The surface that the binder covers joins a helix to a neighbouring strand, with loop residues around the rim. It belongs to the GST N-terminal domain of DDB_G0274223, a glutathione S-transferase domain-containing protein from Dictyostelium discoideum. All structures and effects described here are computed predictions rather than measurements.

Target sequence: KVDYIFYTNNTPNTYKIKLILLELEKKHSITFESRYINITKKENYSDEFVKINPNKKVPAIVDQTGEKPFVVFESVSILIYLAQKYNTFL

Starting binder, a 117-residue nanobody: QLQLVESGGGLVQAGGSLRLSCTASGSADDMGWFRQGPGKEREFVAVINLKNGKTYYVDSVKGRFTISRDNAKNTLYLQMNSLKSEDTAVYYCAAFATYGNVYNAYWGKGTRVTVSS

A model of the two together, with the target as the first chain:
């Protein structure tokens, strides 16, 4: 079980989030797994993804470090959430 | 729906000061300031955690800007000192609030700051 699941469509606007997760992996020994969501094939509308993120948007992360999965979506929210949690510069 | 209203923007000479205010209609986990300069993407300026008071700033404003809050007035402030022309931007108040198990962002309409040389 990884600490974070990162749902991404591998576009430039998601790149900063991956870089931050890689830095957290290095500095804070967190683990994460990237999961590709193909927007062209409308995978963001699948029943499976909509259960995770009702807004059907990528990027999103699932924080699994607590008792229950905690969802953060939209790139700015993800950046602020991780920065505050790990005291990591944006 | 959480609503945010900014004020305090204006025209100021380089080296001068301004204080921005943002009044929120409800509670949040974190609040912060972002800005968008001419032809640029919106960038992070400062954030404060509303429970523990921890603050975080982009390097370019450290020592010049101070984020603070007044819990009684439900108001966020950004004290901006030693202003430079590069600080010219529309400044946006943001609130980050948890509903259920989801963390999301809410934005104000922005207030314009112009720093003249």
């Amino acid at each position: 079980k990884v600490d974070y699941i990162f749902y991404t469509n591998n576009t430039p606007n998601t790149y900063k989030i991956k870089l931050i997760l890689l830095e957290l992996e290095k500095k804070h020994s967190i683990t994460f797994e990237s999961r590709y969501i193909n927007i062209t094939k409308k995978e963001n509308y699948s029943d499976e993804f909509v259960k995770i993120n009702p807004n059907k948007k990528v990027p999103a992360i699932v924080d699994q470090t607590g008792e229950k999965p905690f969802v953060v979506f939209e790139s700015v929210s993800i950046l602020i959430y991780l920065a505050q949690k790990y005291n990591t510069f944006l | 729906q959480l609503q945010l209203v900014e004020s305090g923007g204006g025209l100021v000479q380089a080296g001068g000061s301004l204080r921005l205010s943002c009044t929120a209609s409800g509670s949040a986990d974190d609040m912060g300031w972002f800005r968008q300069g001419p032809g640029k993407e919106r960038e992070f300026v400062a954030v404060i955690n509303l429970k523990n008071g921890k603050t975080y700033y982009v390097d370019s404003v450290k020592g010049r800007f101070t984020i603070s809050r007044d819990n009684a007035k439900n108001t966020l402030y950004l004290q901006m000192n030693s202003l430079k022309s590069e600080d010219t931007a529309v400044y946006y108040c943001a609130a980050f609030a948890t509903y259920g198990n989801v963390y999301n962002a809410y934005w104000g309409k922005g207030t314009r700051v112009t720093v003249s040389s």

Numbering is sequential along each chain, not by an antibody scheme. Initially, binder Phe34, Phe44, Val47, Phe96 and Trp107 gather around Val76 and Ile80 of the target helix, while the binder's CDR3 loop pairs its backbone with Val71 of the target strand. Each variant is compared with its parent, the best design so far.

The first mutation is Ala105Pro, near the end of the binder's CDR3, where alanine only grazes target Ser77. Predicted binding is improved, and the variant becomes the parent. Proline rests against target Phe73 and Glu74. Binder Val102 gains contact with target Val71, while binder Tyr56 trades its contact and hydrogen bond with target Thr88 for contact with Gln84. The proline ring probably adds packing while restraining the loop.

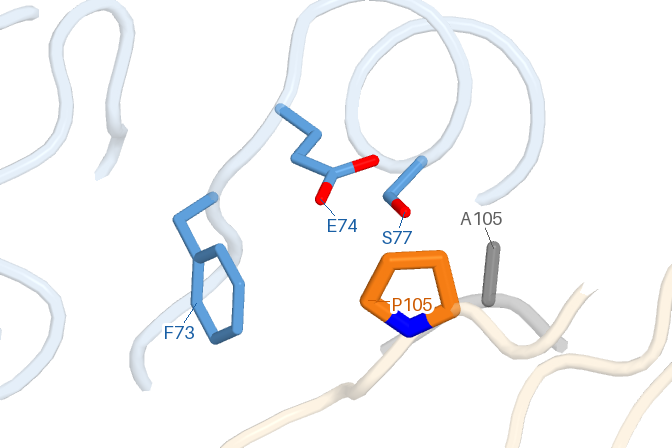
Binder Ala105Pro, with the old side chain in gray, the new one in orange, and target Phe73, Glu74 and Ser77 in blue. In every panel, a dashed line is a polar contact in that particular model; the text follows the consensus of the predictions, so the two can differ.

The next variant combines Asp30Ser in CDR1 with Gly100Ala in CDR3. The aspartate lies against target Gln84 and hydrogen-bonds to it, while the glycine has no lasting target contact. The pair scores above the parent, and both are kept. Serine preserves the hydrogen bond with less bulk, and alanine finds no steady partner. Binder Tyr103 gains a backbone hydrogen bond with target Phe73, although binder Lys54 and Pro105 lose packing against target Asn87 and Phe73, respectively. Longer strand pairing may help, but neither mutation can be credited alone.

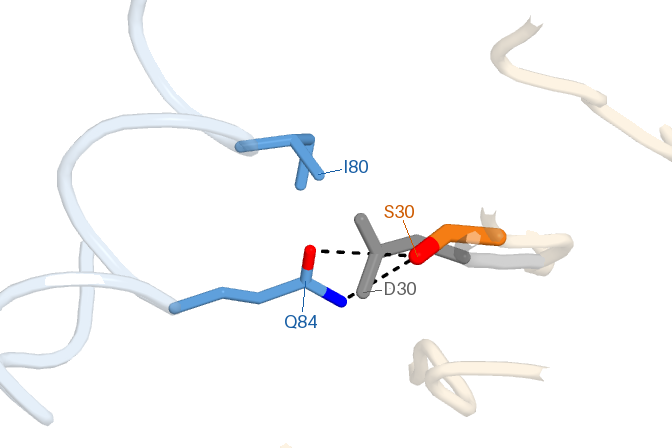
Binder Asp30Ser beside target Ile80 and Gln84.

Pro105Ser replaces the binder proline that now leans on target Glu74. This is predicted to weaken binding, so proline stays. Serine hydrogen-bonds to target Glu74 and Ser77, and binder Asn104 meets target Phe73, but binder Lys54 loses its hydrogen bond to target Asn87. New polar bonds must repay the cost of shedding water, and these apparently cannot replace the ring.

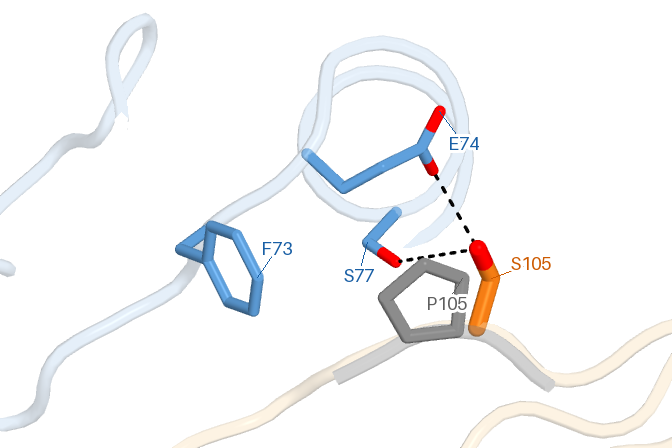
Binder Pro105Ser with target Phe73, Glu74 and Ser77.

Pro105Thr exchanges the same ring, next to target Glu74, for a branched polar side chain. The variant scores far below the parent and is dropped. Threonine hydrogen-bonds to target Ser77, binder Asn104 again meets target Phe73, and binder Tyr56 leaves target Gln84. Branching close to the backbone may fit this loop poorly, compounding the loss of proline.

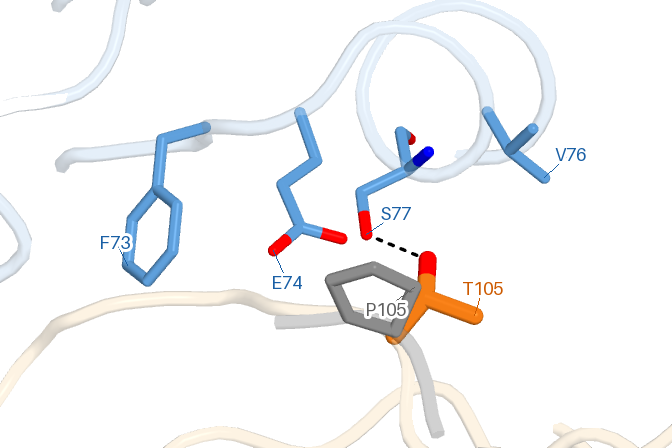
Binder Pro105Thr with target Phe73, Glu74, Val76 and Ser77.

Ser30Asn enlarges the binder serine that hydrogen-bonds to target Gln84. Predicted binding is greatly reduced, and serine is retained. Asparagine presses against target Ile80 and Gln84 without that bond. Binder Asn49 bonds to target Gln84 instead, but the hydrogen bonds from binder Lys54 to target Asn87 and from binder Tyr103 to target Phe73 disappear. The extra bulk may shift how the nanobody sits.

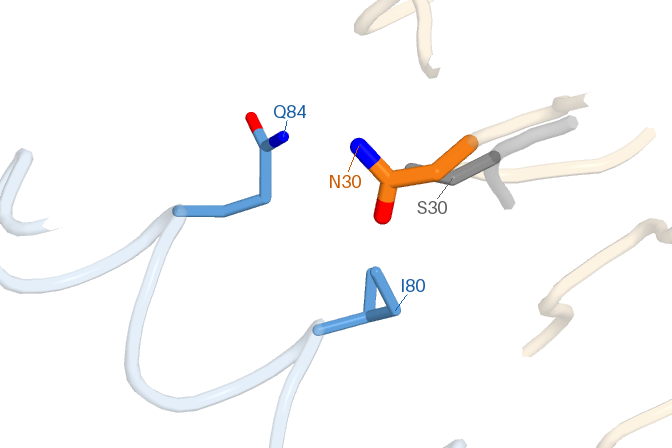
Binder Ser30Asn near target Ile80 and Gln84.

In the binder's CDR2, Asn49Thr changes a residue that only brushes target Gln84. The result is expected to be a much weaker binder and is set aside. Threonine gains a hydrogen bond to that glutamine, so the contacts do not explain the loss.

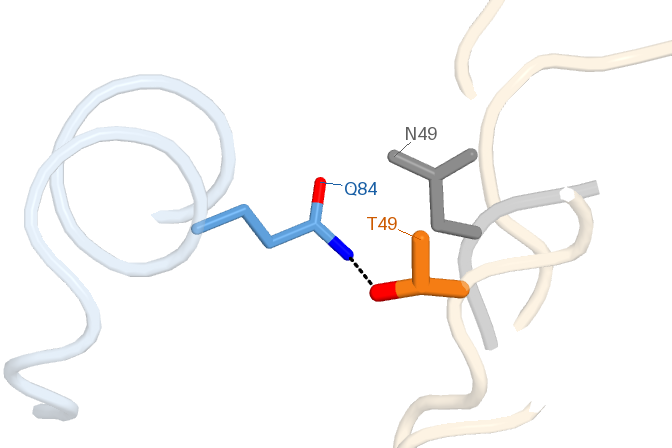
Binder Asn49Thr and target Gln84.

Pro105Ala restores the binder's original alanine where proline touches target Glu74. It scores below the parent, which keeps proline. Alanine scarcely reaches target Glu74 and Ser77, binder Asn104 gains contact with target Phe73, and binder Tyr56 loses contact with target Gln84. Since a nonpolar replacement also falls short, the ring itself probably matters.

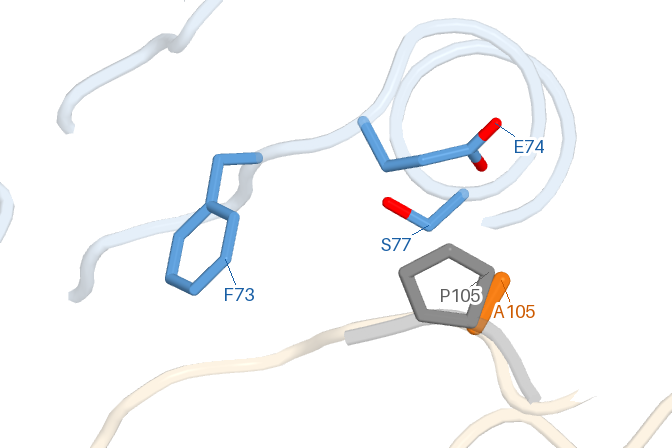
Binder Pro105Ala beside target Phe73, Glu74 and Ser77.

Asn49Gln lengthens the binder amide that skims target Gln84 by one carbon. Predicted binding is reduced, and asparagine remains. The new side chain makes fuller contact with target Gln84. Both replacements at this position thus engage the target more yet fare worse, perhaps because asparagine better supports the shape of its own loop.

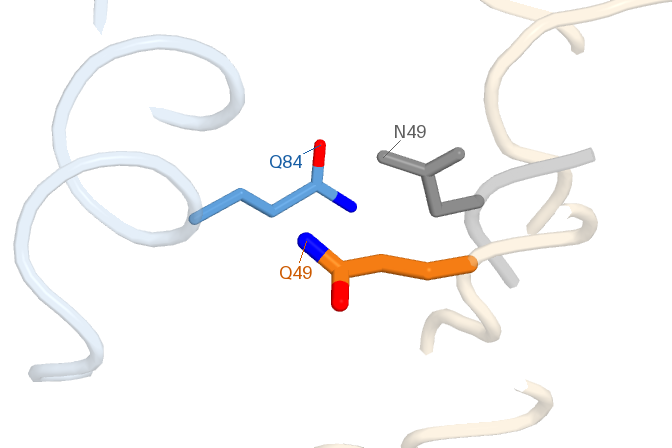
Binder Asn49Gln and target Gln84.

Phe96Leu alters the base of the binder's CDR3, where an aromatic ring covers Val76, Ser77 and Ile80 on the target helix. The mutation is predicted to weaken binding sharply and is discarded. The complex cannot be modelled reliably, leaving leucine's contacts unknown. Hydrophobicity alone seems insufficient, and the broad, flat ring may be needed to fill this space.

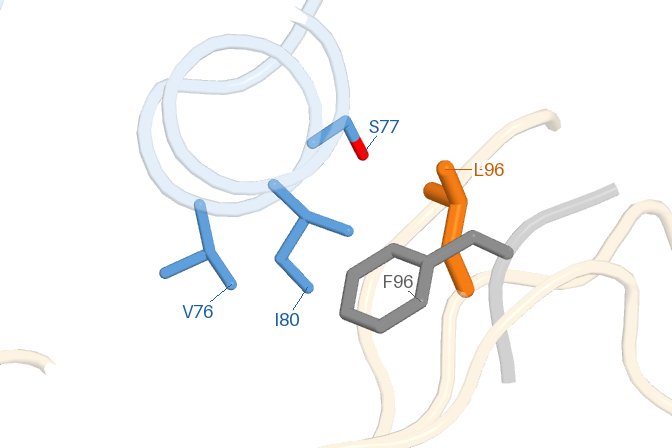
Binder Phe96Leu with target Val76, Ser77 and Ile80.

Asn104Gln extends a binder CDR3 side chain that hydrogen-bonds to Asn55 in a target loop. This variant is expected to be a stronger binder and becomes the parent. Glutamine lies only loosely against target Asn55, Phe73 and Ser77. The original hydrogen bond is gone, as is the one between binder Lys54 and target Asn87, so the contacts leave the gain unexplained.

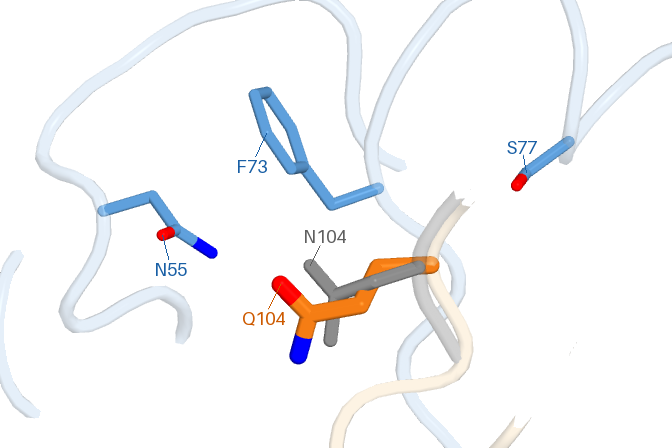
Binder Asn104Gln among target Asn55, Phe73 and Ser77.

Thr55Lys puts a positive charge at a binder position with no persistent target contact. Predicted binding is essentially unchanged, and the parent keeps threonine. Lysine also finds no steady partner, which suggests that this side chain lies outside the interface.

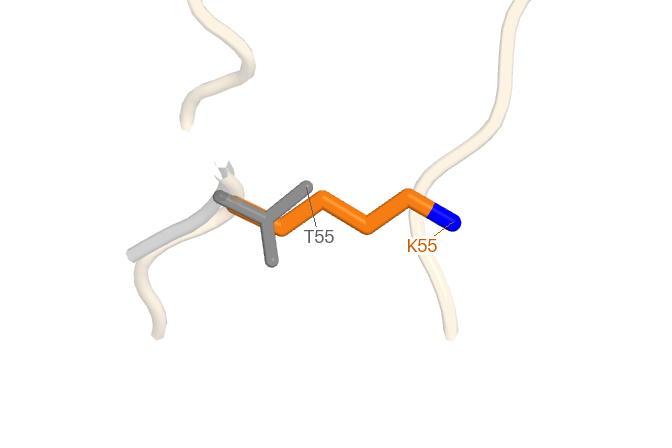
Binder Thr55Lys, with no target residue near enough to draw.

Phe96Arg substitutes a long, charged side chain for the binder ring over target Val76, Ser77 and Ile80. It scores far below the parent and is not kept. As with leucine, no dependable bound arrangement emerges. Losing the ring is the likely shared cause, and burying a charge against this largely nonpolar patch could add a further cost.

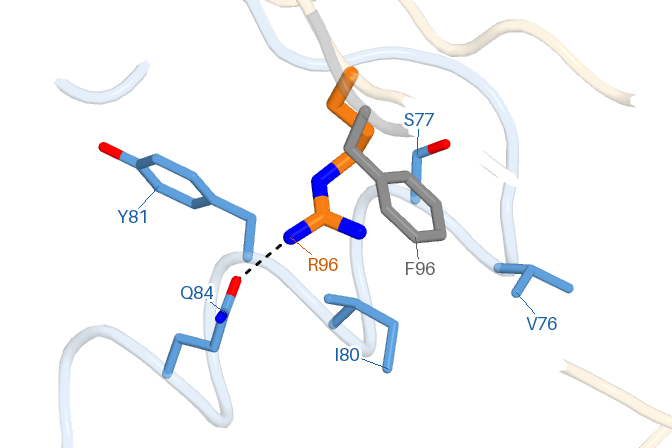
Binder Phe96Arg with target Val76, Ser77, Ile80, Tyr81 and Gln84.

Tyr103Val shrinks a binder residue that spans strand and helix. Its side chain touches target Phe70, Val72, Ser77 and Tyr81, and its backbone pairs with target Val71 and Phe73. Predicted binding is greatly reduced, so tyrosine stays. Valine preserves the backbone bonds and the contacts with target Val72 and Tyr81, but loses Phe70 and Ser77. Binder Thr98 and Asn101 pick up target Phe70, and the asparagine also pairs with the backbone of target Val71. These additions apparently cannot replace one large ring bridging both surfaces.

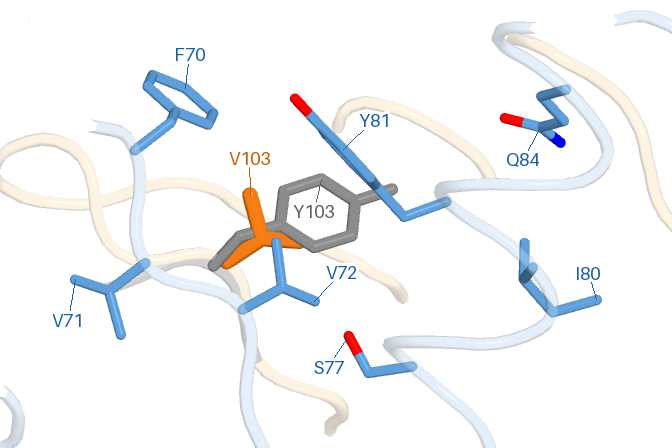
Binder Tyr103Val with target residues including Phe70, Val71, Val72, Ser77 and Tyr81.

Gln104Met removes the binder amide that lightly contacts target Asn55, Phe73 and Ser77. The variant scores about level with the parent, and glutamine is retained. Methionine settles against target Phe73, suggesting that a long nonpolar side chain can serve about as well as a long polar one.

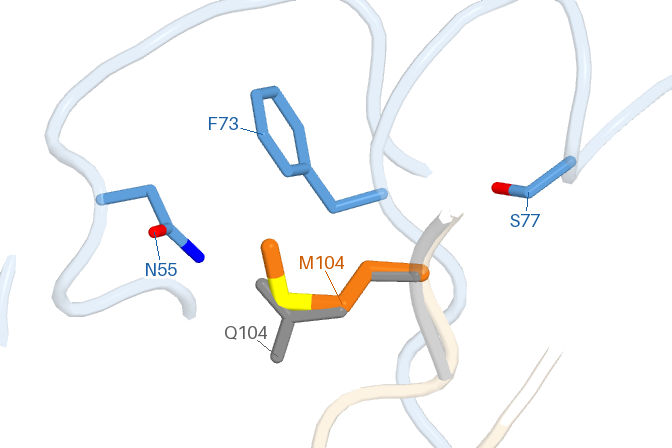
Binder Gln104Met near target Asn55, Phe73 and Ser77.

Asn101Gly removes the side chain from a binder CDR3 residue that just reaches target Val71. The mutation is predicted to strengthen binding and is carried forward. Glycine makes the same faint contact, so the contacts offer no explanation. It may ease a turn in the loop, since glycine allows backbone angles that are costly for most residues.

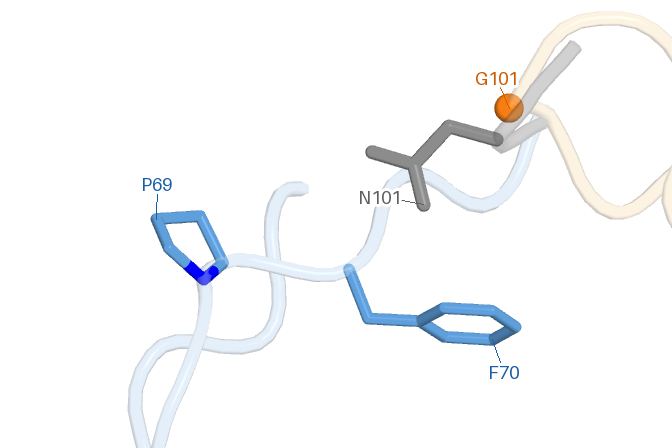
Binder Asn101Gly beside target Pro69 and Phe70.

Pro105Ala is now made in this newer parent, whose proline contacts both Glu74 and Ser77 of the target. Predicted binding is again reduced, and proline remains. Alanine makes a backbone hydrogen bond to target Ser77 but lacks the ring's packing, and binder Tyr56 loses contact with target Gln84. The advantage of the ring appears to survive changes to its neighbours.

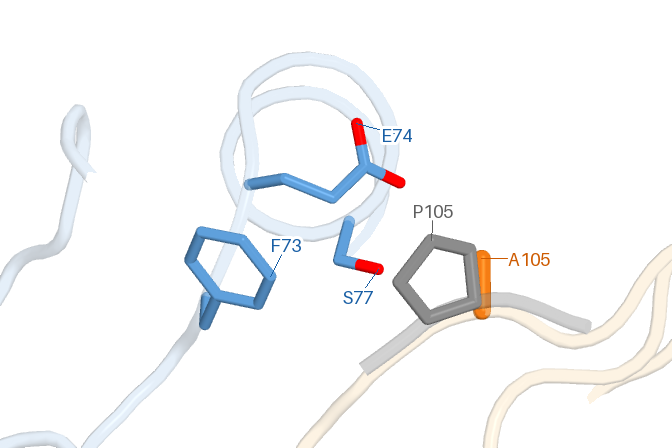
Binder Pro105Ala with target Phe73, Glu74 and Ser77.

Gln104Gly strips away the binder side chain lying loosely by target Asn55, Phe73 and Ser77. The variant is expected to be a much weaker binder and is dropped. Its placement on the target is too uncertain to assign contacts. Glycine may make the backbone too flexible next to binder Tyr103, or leave a gap that asparagine partly fills and glutamine and methionine fill better.

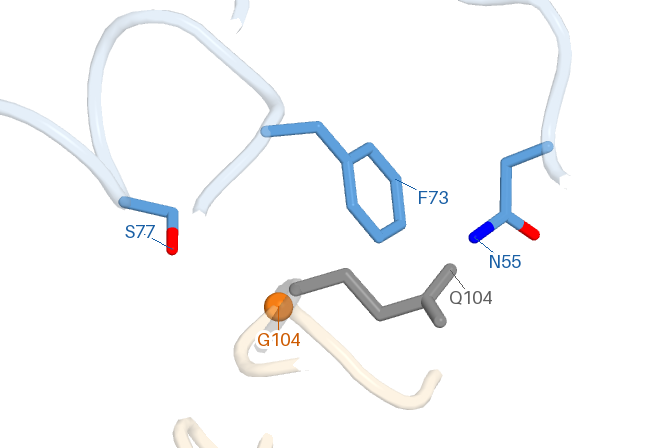
Binder Gln104Gly with target Asn55, Phe73 and Ser77.

The best design overall carries Asp30Ser, Gly100Ala, Asn101Gly, Asn104Gln and Ala105Pro. It scores far above the starting nanobody, and its interface is predicted with confidence.

Final sequence: QLQLVESGGGLVQAGGSLRLSCTASGSADSMGWFRQGPGKEREFVAVINLKNGKTYYVDSVKGRFTISRDNAKNTLYLQMNSLKSEDTAVYYCAAFATYAGVYQPYWGKGTRVTVSS

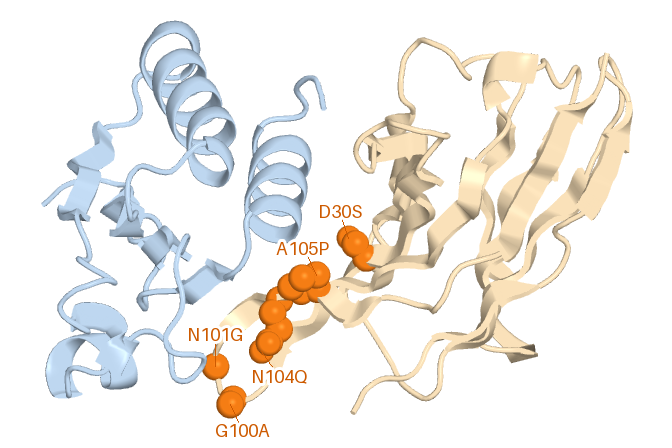
The whole final complex, with the target in pale blue, the binder in pale orange and the side chains that differ from the start as orange spheres.

The predictions favor a binder that covers the target helix with aromatic side chains and pairs its backbone with the adjacent strand. Binder Phe34, Phe44, Phe96 and Trp107 surround target Val76 and Ile80. Of these, only Phe96 is tested, and neither leucine nor arginine can stand in for it. Binder position 103 appears to need a large ring reaching from target Phe70 to Ser77 and Tyr81, in addition to backbone bonds with target Val71 and Phe73. Binder Val102 also lies along that strand, and binder Tyr56 meets target Gln84 and Asn87.

Around this core, the predictions favor proline at binder position 105, glycine at 101, and a long side chain such as glutamine or methionine at 104. At binder position 30, they favor a small serine that hydrogen-bonds to target Gln84, though its advantage over aspartate is not separated from Gly100Ala. They argue against asparagine at 30, threonine or glutamine at 49, valine at 103, glycine at 104, and alanine, serine or threonine at 105. On this surface, an extra hydrogen bond is a poor guide to predicted binding, and aromatic coverage and a well-shaped CDR3 seem to count for more.